The starting design was a 63-residue helical minibinder directed at a nucleotidyltransferase domain-containing protein from Azospirillaceae. All structures and binding outcomes here came from computed models of the complex, not from measurements.

Target sequence: MSWAPDHLPPVTVAARARRREAVVASLREALAHRRPAGVREVVLFGSWARGTFDGRSDIDLLVVTDDDGIAFDVRGLPDAERIDAVVIPAARLAGFLANGHTFYRTAVADGVRIYPSAPHLRGPV

Starting design: MPERLEREIRDSGLSPENKRRLADFLAAEYRQLAELTGMSPEEVERIYLEWARRRIARLRAAQ

Folding the sequences together gives this model.
């Protein structure tokens, strides 16, 4: 299993929390401006969503599209070089979730929605 | 990575694999904390030296 850190220094924990908040805010702003065509929602998942990322962690995005063949361009987004985007049509995602697919179920359970922006709407994020 | 952190790992009594993993982890952590905070290299070293000593003790106890 992974060699998980234990009892990280408080200053590291605090610095990462601030970085996470800044990254989420920057991505929300960039995507709200871009309004990517055919993209239904973008959800941050994985270690960045959970707050458990380390210095080598990718920023994992689940990009839910209206249909097959919709592209999602990470270039120009904040921290683009660290982004790992998984692009999936909504209907296909629904099928995976209905069948109990471990990866997609975990990604949704951890998820923090960053697009569309709904600062007061109900949600796990 | 700072010489004192490298020496602490080298002299730790850990397995070669655990030494390599700890060294890789600390090199990345040292760089990232410095970048995120702007702390001096000496302060970052002090923080991670203290952490590393405790981590080594726990890893040794589990061997």
């Amino acid at each position: 299993m992974s060699w998980a850190p234990d009892h990280l220094p408080p200053v590291t924990v605090a610095a990462r929390a601030r970085r996470r908040e800044a990254v989420v805010a920057s991505l929300r702003e960039a995507l709200a401006h871009r309004r990517p065509a055919g993209v239904r929602e973008v959800v941050l998942f994985g270690s960045w969503a959970r707050g458990t990322f380390d210095g080598r962690s990718d920023i994992d995005l689940l990009v839910v599209t209206d249909d097959d063949g919709i592209a999602f361009d990470v270039r120009g987004l904040p921290d683009a070089e660290r982004i790992d985007a998984v692009v999936i049509p909504a209907a296909r995602l629904a099928g995976f979730l209905a069948n109990g697919h471990t990866f997609y179920r975990t990604a949704v359970a951890d998820g923090v929605r960053i697009y569309p922006s709904a600062p007061h709407l109900r949600g796990p994020v | 990575m700072p010489e004192r952190l490298e020496r602490e790992i080298r002299d730790s009594g850990l397995s070669p694999e655990n030494k390599r993993r700890l060294a890789d982890f600390l090199a990345a952590e040292y760089r990232q904390l410095a970048e995120l905070t702007g702390m001096s290299p000496e302060e970052v070293e002090r923080i991670y030296l203290e952490w590393a000593r405790r981590r080594i003790a726990r890893l040794r106890a589990a061997q």

The binder sat on the target through its second and third helices. Its Arg21, Leu22, Phe25 and Leu59 gathered around the target's Trp3, while Ile47, Tyr48 and Trp51 followed the target's N-terminal loop past Pro9. Binder Leu36 rested on target Ala15 and Arg19, and binder Glu29 and Arg58 formed salt bridges with target Arg16 and Asp6, respectively. Each step mutated the baseline, meaning the best design so far.

The first step combined R21M, I47Q and L59V, which were predicted to be very harmful to binding. Binder Arg21 and Leu59 had touched the target's Trp3, and Ile47 had covered its Pro9 and Val11. A polar glutamine may have suited that greasy patch poorly, but the variant could not be placed reliably, so its contacts were unknown.

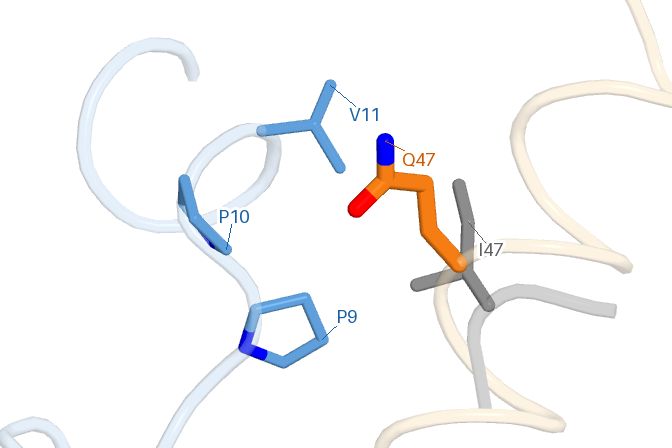
I47Q beside target Pro9, Pro10 and Val11, with the old side chain gray, the new one orange and target residues blue. In every panel, a dashed line is a polar contact in that particular model; the text counts only contacts that most of the models share.

Following F25W, E29W and Y48M, the binder was expected to bind much more weakly. No dependable complex emerged. The mutations enlarged the ring against the target's Trp3 and Pro5, and removed both the charge paired with its Arg16 and the hydroxyl bonded to its Thr12.

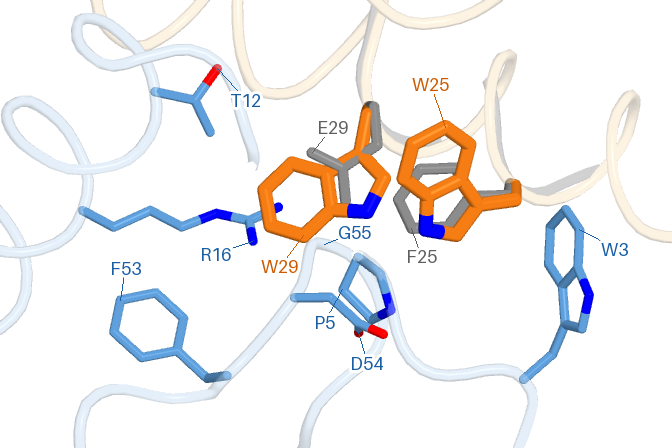
F25W and E29W, overlaid on the baseline's pose, near target Trp3, Pro5 and Arg16.

Carrying A27P, L36F and R55Y, the modelled complex appeared far more stable, and this became the baseline. Binder Phe36 kept leucine's contacts with target Ala15 and Arg19 and also reached Arg16, Trp48 and Phe53. In helix 3, where Arg55 had only grazed the target, Tyr55 lay against target Trp3 and Pro5. Binder Glu35 also gained a salt bridge to target Arg19, though it came near the similarly charged Asp79. Position 27 made no lasting contact as either residue. The new rings plausibly buried more surface, but neither was tested alone.

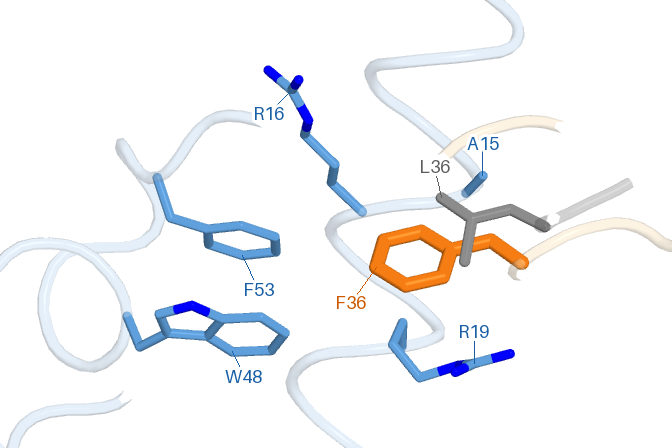
L36F among target Ala15, Arg16, Arg19, Trp48 and Phe53.

For binding, R21E, E29N and L33M were predicted to be strongly detrimental. They reversed a charge beside the target's Trp3, neutralized the partner of its Arg16 and altered the side chain on its Val11. With the binder's position uncertain, the lost salt bridge was only one possible cause.

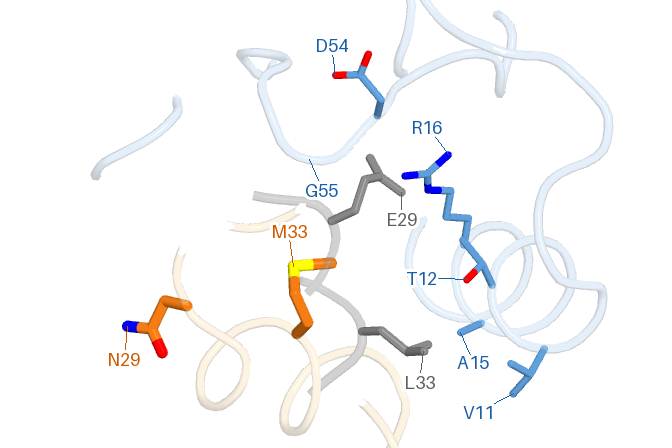
L33M and E29N, overlaid on the baseline's pose, near target Val11, Arg16 and Gly55.

After S15P, F25Y and R31K, predicted binding was stronger, and all three were kept. Only position 25 touched the target consistently: tyrosine retained Trp3 and Pro5, while trading Leu8 and Asp54 for Arg56. Binder Met39 regained target Val11, and binder Trp51 added a hydrogen bond to the backbone of target Asp6. A hydroxyl may have suited this partly polar site, although proline stiffening the binder's loop could also have contributed.

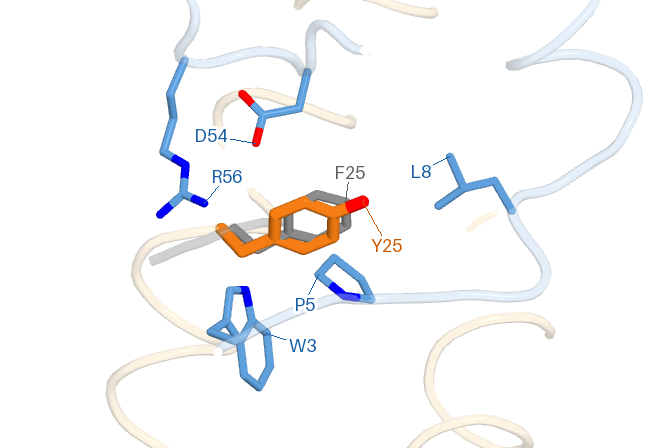
F25Y with target Trp3, Pro5, Leu8, Asp54 and Arg56.

With E17V alone, the computed complex appeared less stable than the baseline. Binder Glu17 had merely brushed the target's Met1, and valine made no regular contact. The Met39 and Trp51 contacts just gained also disappeared. The effect may have been indirect, since valine favors helices less than glutamate does.

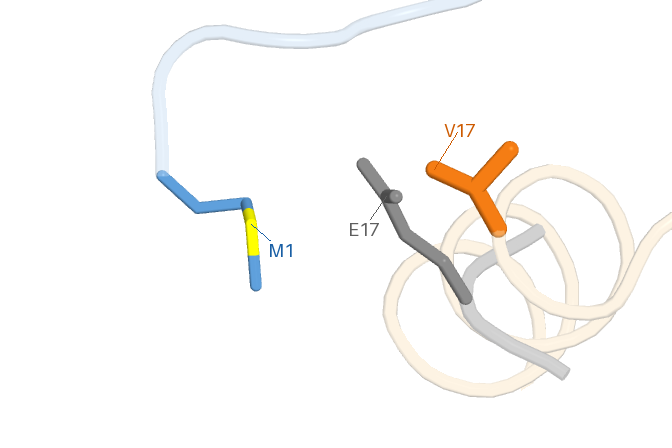
E17V near target Met1.

Y25I, E35Q and F36W together were predicted to harm binding severely, and gave no trustworthy arrangement. Binder position 25 lost the ring that had met target Trp3 and Pro5, and position 35 lost the charge that had by now paired with both target Arg19 and Arg82. Tryptophan may also have been too large for the site beside target Phe53.

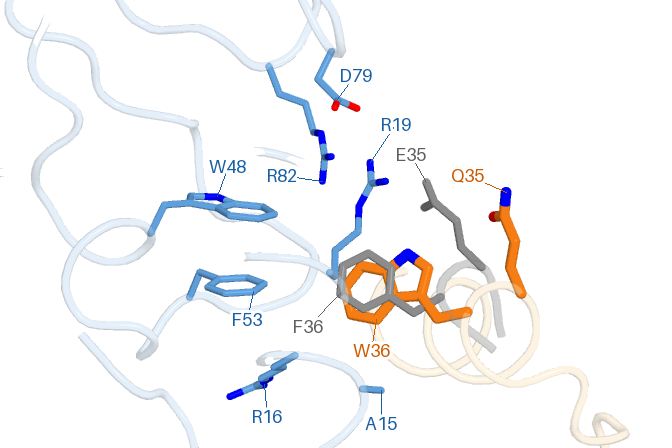
F36W and E35Q near target Arg19, Trp48, Phe53 and Arg82.

Following E29F, Y55G and R58Q, the binder was expected to hold the target far more weakly. Its placement was unresolved. The charges facing target Arg16 and Asp6 were both gone, and glycine, which tends to loosen helices, left no side chain to cover target Trp3 and Pro5.

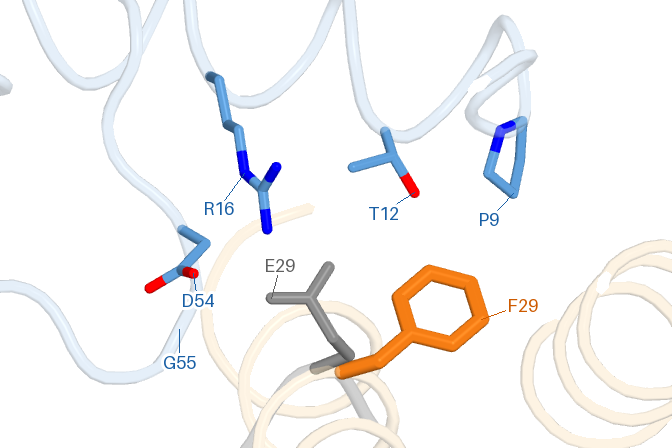
E29F, overlaid on the baseline's pose, near target Thr12, Arg16 and Asp54.

Carrying A34I, the modelled complex appeared more stable, and the mutation joined the baseline. Neither residue at this helix 2 position touched the target steadily. Binder Gln32 even lost a hydrogen bond to the backbone of target Asp54, and binder Met39 left target Val11, so the contacts did not explain the gain.

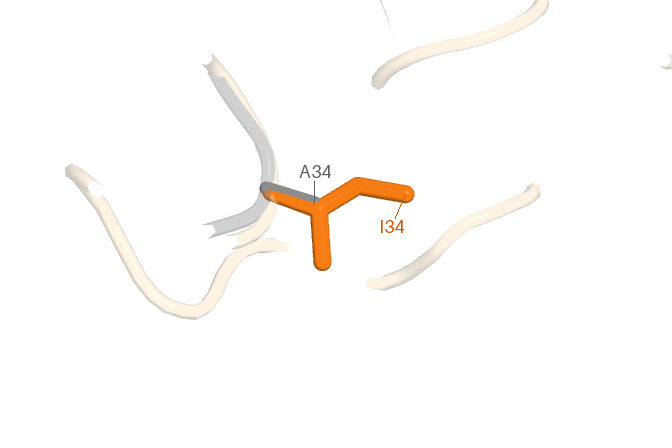
A34I, with no target residue close enough to be drawn.

The combination of D24E, Y25T and Y55S was predicted to be very damaging to binding. Binder Glu24 gained a salt bridge to target Arg56, and Ser55 kept target Pro5 while bonding to the Asp6 backbone. However, Thr25 only skimmed target Arg56, and neither small side chain reached target Trp3. The new polar contacts apparently could not repay the loss of the aromatic rings.

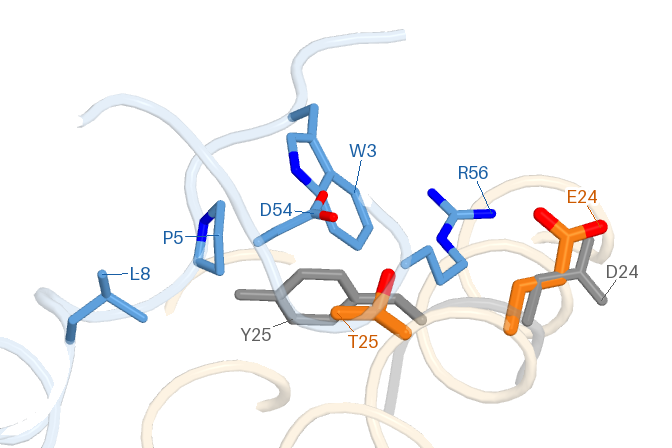
Y25T and D24E near target Trp3, Pro5, Asp54 and Arg56.

After Q32Y, F36Q and I47V, predicted binding was much weaker. Binder Tyr32 lay against target Phe53 and Gly55 but gave up glutamine's hydrogen bond to Arg16. Binder Gln36 retained only target Arg19, and the neighboring Glu35 lost its salt bridge to that arginine. Since Val47 still covered target Pro9 and Val11, the changes in helix 2 seemed the likelier cause.

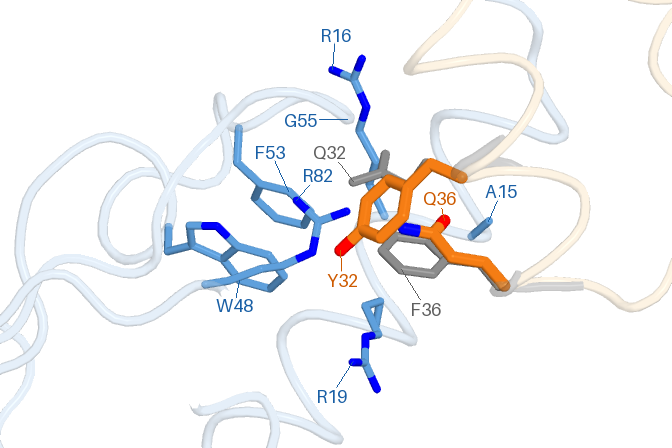
Q32Y and F36Q near target Arg16, Arg19, Phe53 and Gly55.

With E35Q, Y48T and R58K, the computed complex appeared far less stable, and its geometry was uncertain. Binder Gln35 could not form salt bridges with target Arg19 and Arg82, and Thr48 was probably too short to reach target Pro9 and Thr12. Lys58 kept a positive charge for target Asp6 but lacked arginine's broad hydrogen-bonding head.

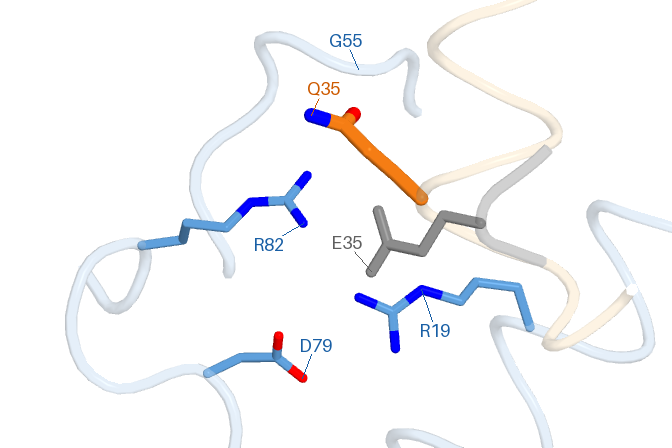
E35Q with target Arg19, Gly55, Asp79 and Arg82.

For binding, Y25H, E29D and F36V were predicted to be highly unfavorable. Each shrank a side chain that had met the target, at Trp3, Arg16 and Phe53 respectively. Keeping a ring at position 25 and an acid at 29 did not rescue the set, though no credible model showed what had given way.

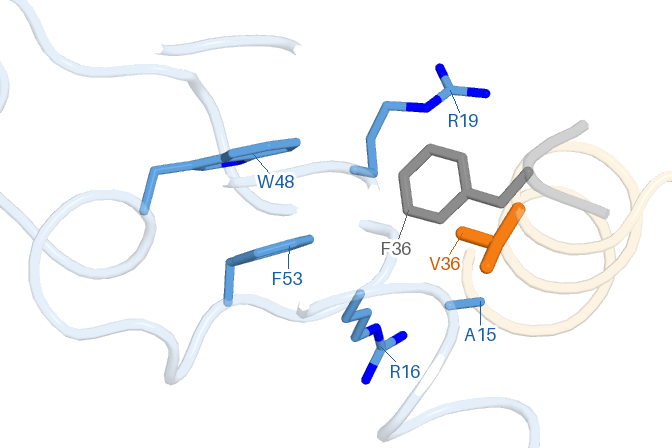
F36V, overlaid on the baseline's pose, among target Ala15, Arg16, Arg19, Trp48 and Phe53.

Following F36A, W51F and Y55R, the binder was expected to bind far less tightly, and it found no convincing position. Ala36 presumably left a gap beside target Trp48 and Phe53. Phe51 had no ring NH to offer the backbone of target Asp6 and His7, and Arg55 restored a residue that had earlier hardly engaged the target.

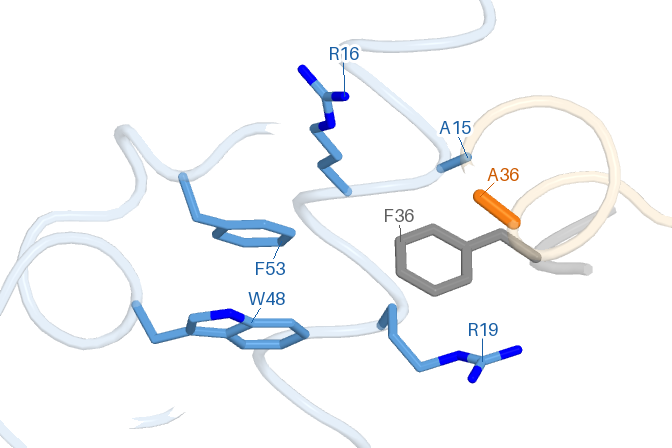
F36A, overlaid on the baseline's pose, among target Ala15, Arg16, Arg19, Trp48 and Phe53.

Carrying W51Y alone, the modelled complex appeared less stable. Binder Tyr51 still touched target Leu8 and Pro9, and now Trp3, Ala4 and His7, but it lost tryptophan's backbone hydrogen bonds to Asp6 and His7. Binder positions 25, 51 and 55 all lost target Pro5, while Leu26 and Glu29 picked up target Trp3. This suggested that tryptophan held the target's loop in a favorable arrangement that tyrosine could not.

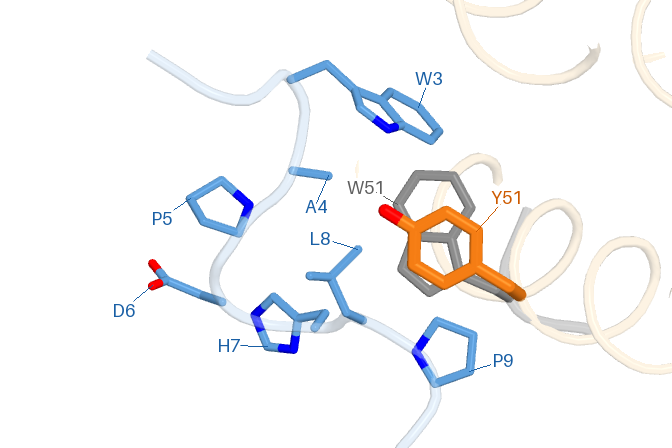
W51Y along the target loop from Trp3 to Pro9.

R21I, E35W and I47V were predicted to impair binding greatly. They changed the side chain on target Trp3, removed the acid facing target Arg19 and Arg82, and trimmed the cover over target Pro9 and Val11. The binder could not be positioned with confidence, so the blame could not be divided.

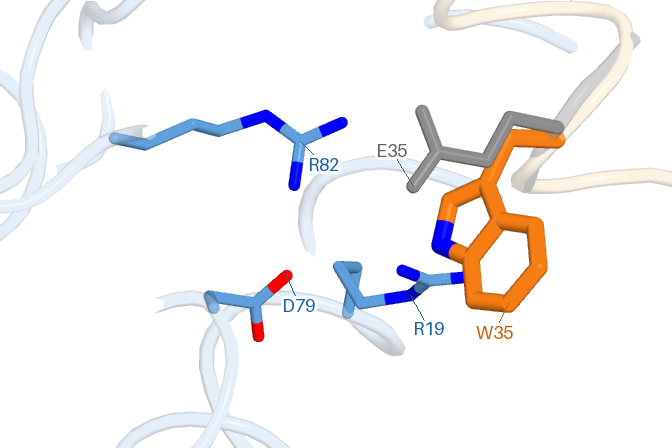
E35W, overlaid on the baseline's pose, near target Arg19, Asp79 and Arg82.

The best design therefore carried S15P, F25Y, A27P, R31K, A34I, L36F and R55Y. It had a confidently modelled interface and was predicted to bind far better than the start.

Final design: MPERLEREIRDSGLPPENKRRLADYLPAEYKQLIEFTGMSPEEVERIYLEWARRYIARLRAAQ

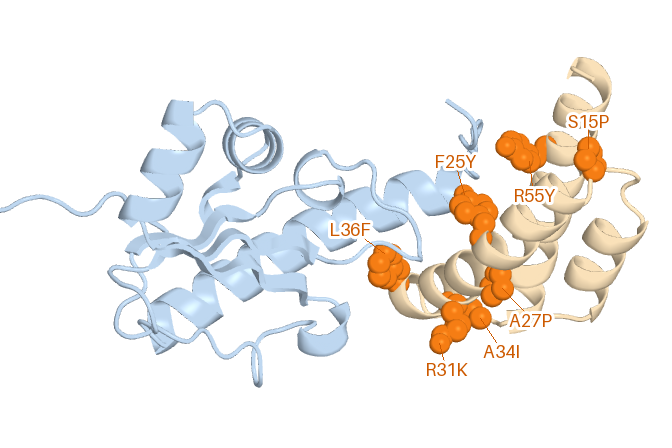
The whole final complex, with the target pale blue, the binder pale orange and side chains that differ from the start as orange spheres.

Against this target, the predictions favored aromatic side chains at two sites. Along the target's N-terminal loop, binder Tyr25 and Tyr55 covered Trp3 and Pro5, while Trp51 combined packing with backbone hydrogen bonds. At the second site, binder Phe36 fitted among target Ala15, Arg16, Arg19, Trp48 and Phe53. Binder Leu33, Ile47 and Tyr48 covered the target's Pro9 and Val11 between them. The favored charges complemented the target's: Glu29 for Arg16, Glu35 for Arg19 and Arg82, and Arg58 for Asp6.

The predictions argued against shrinking those rings, removing those charges, or introducing valine at binder position 17. Among the interface positions above, only Trp51 was tested alone, so the other preferences remained inferences from mutations made in groups.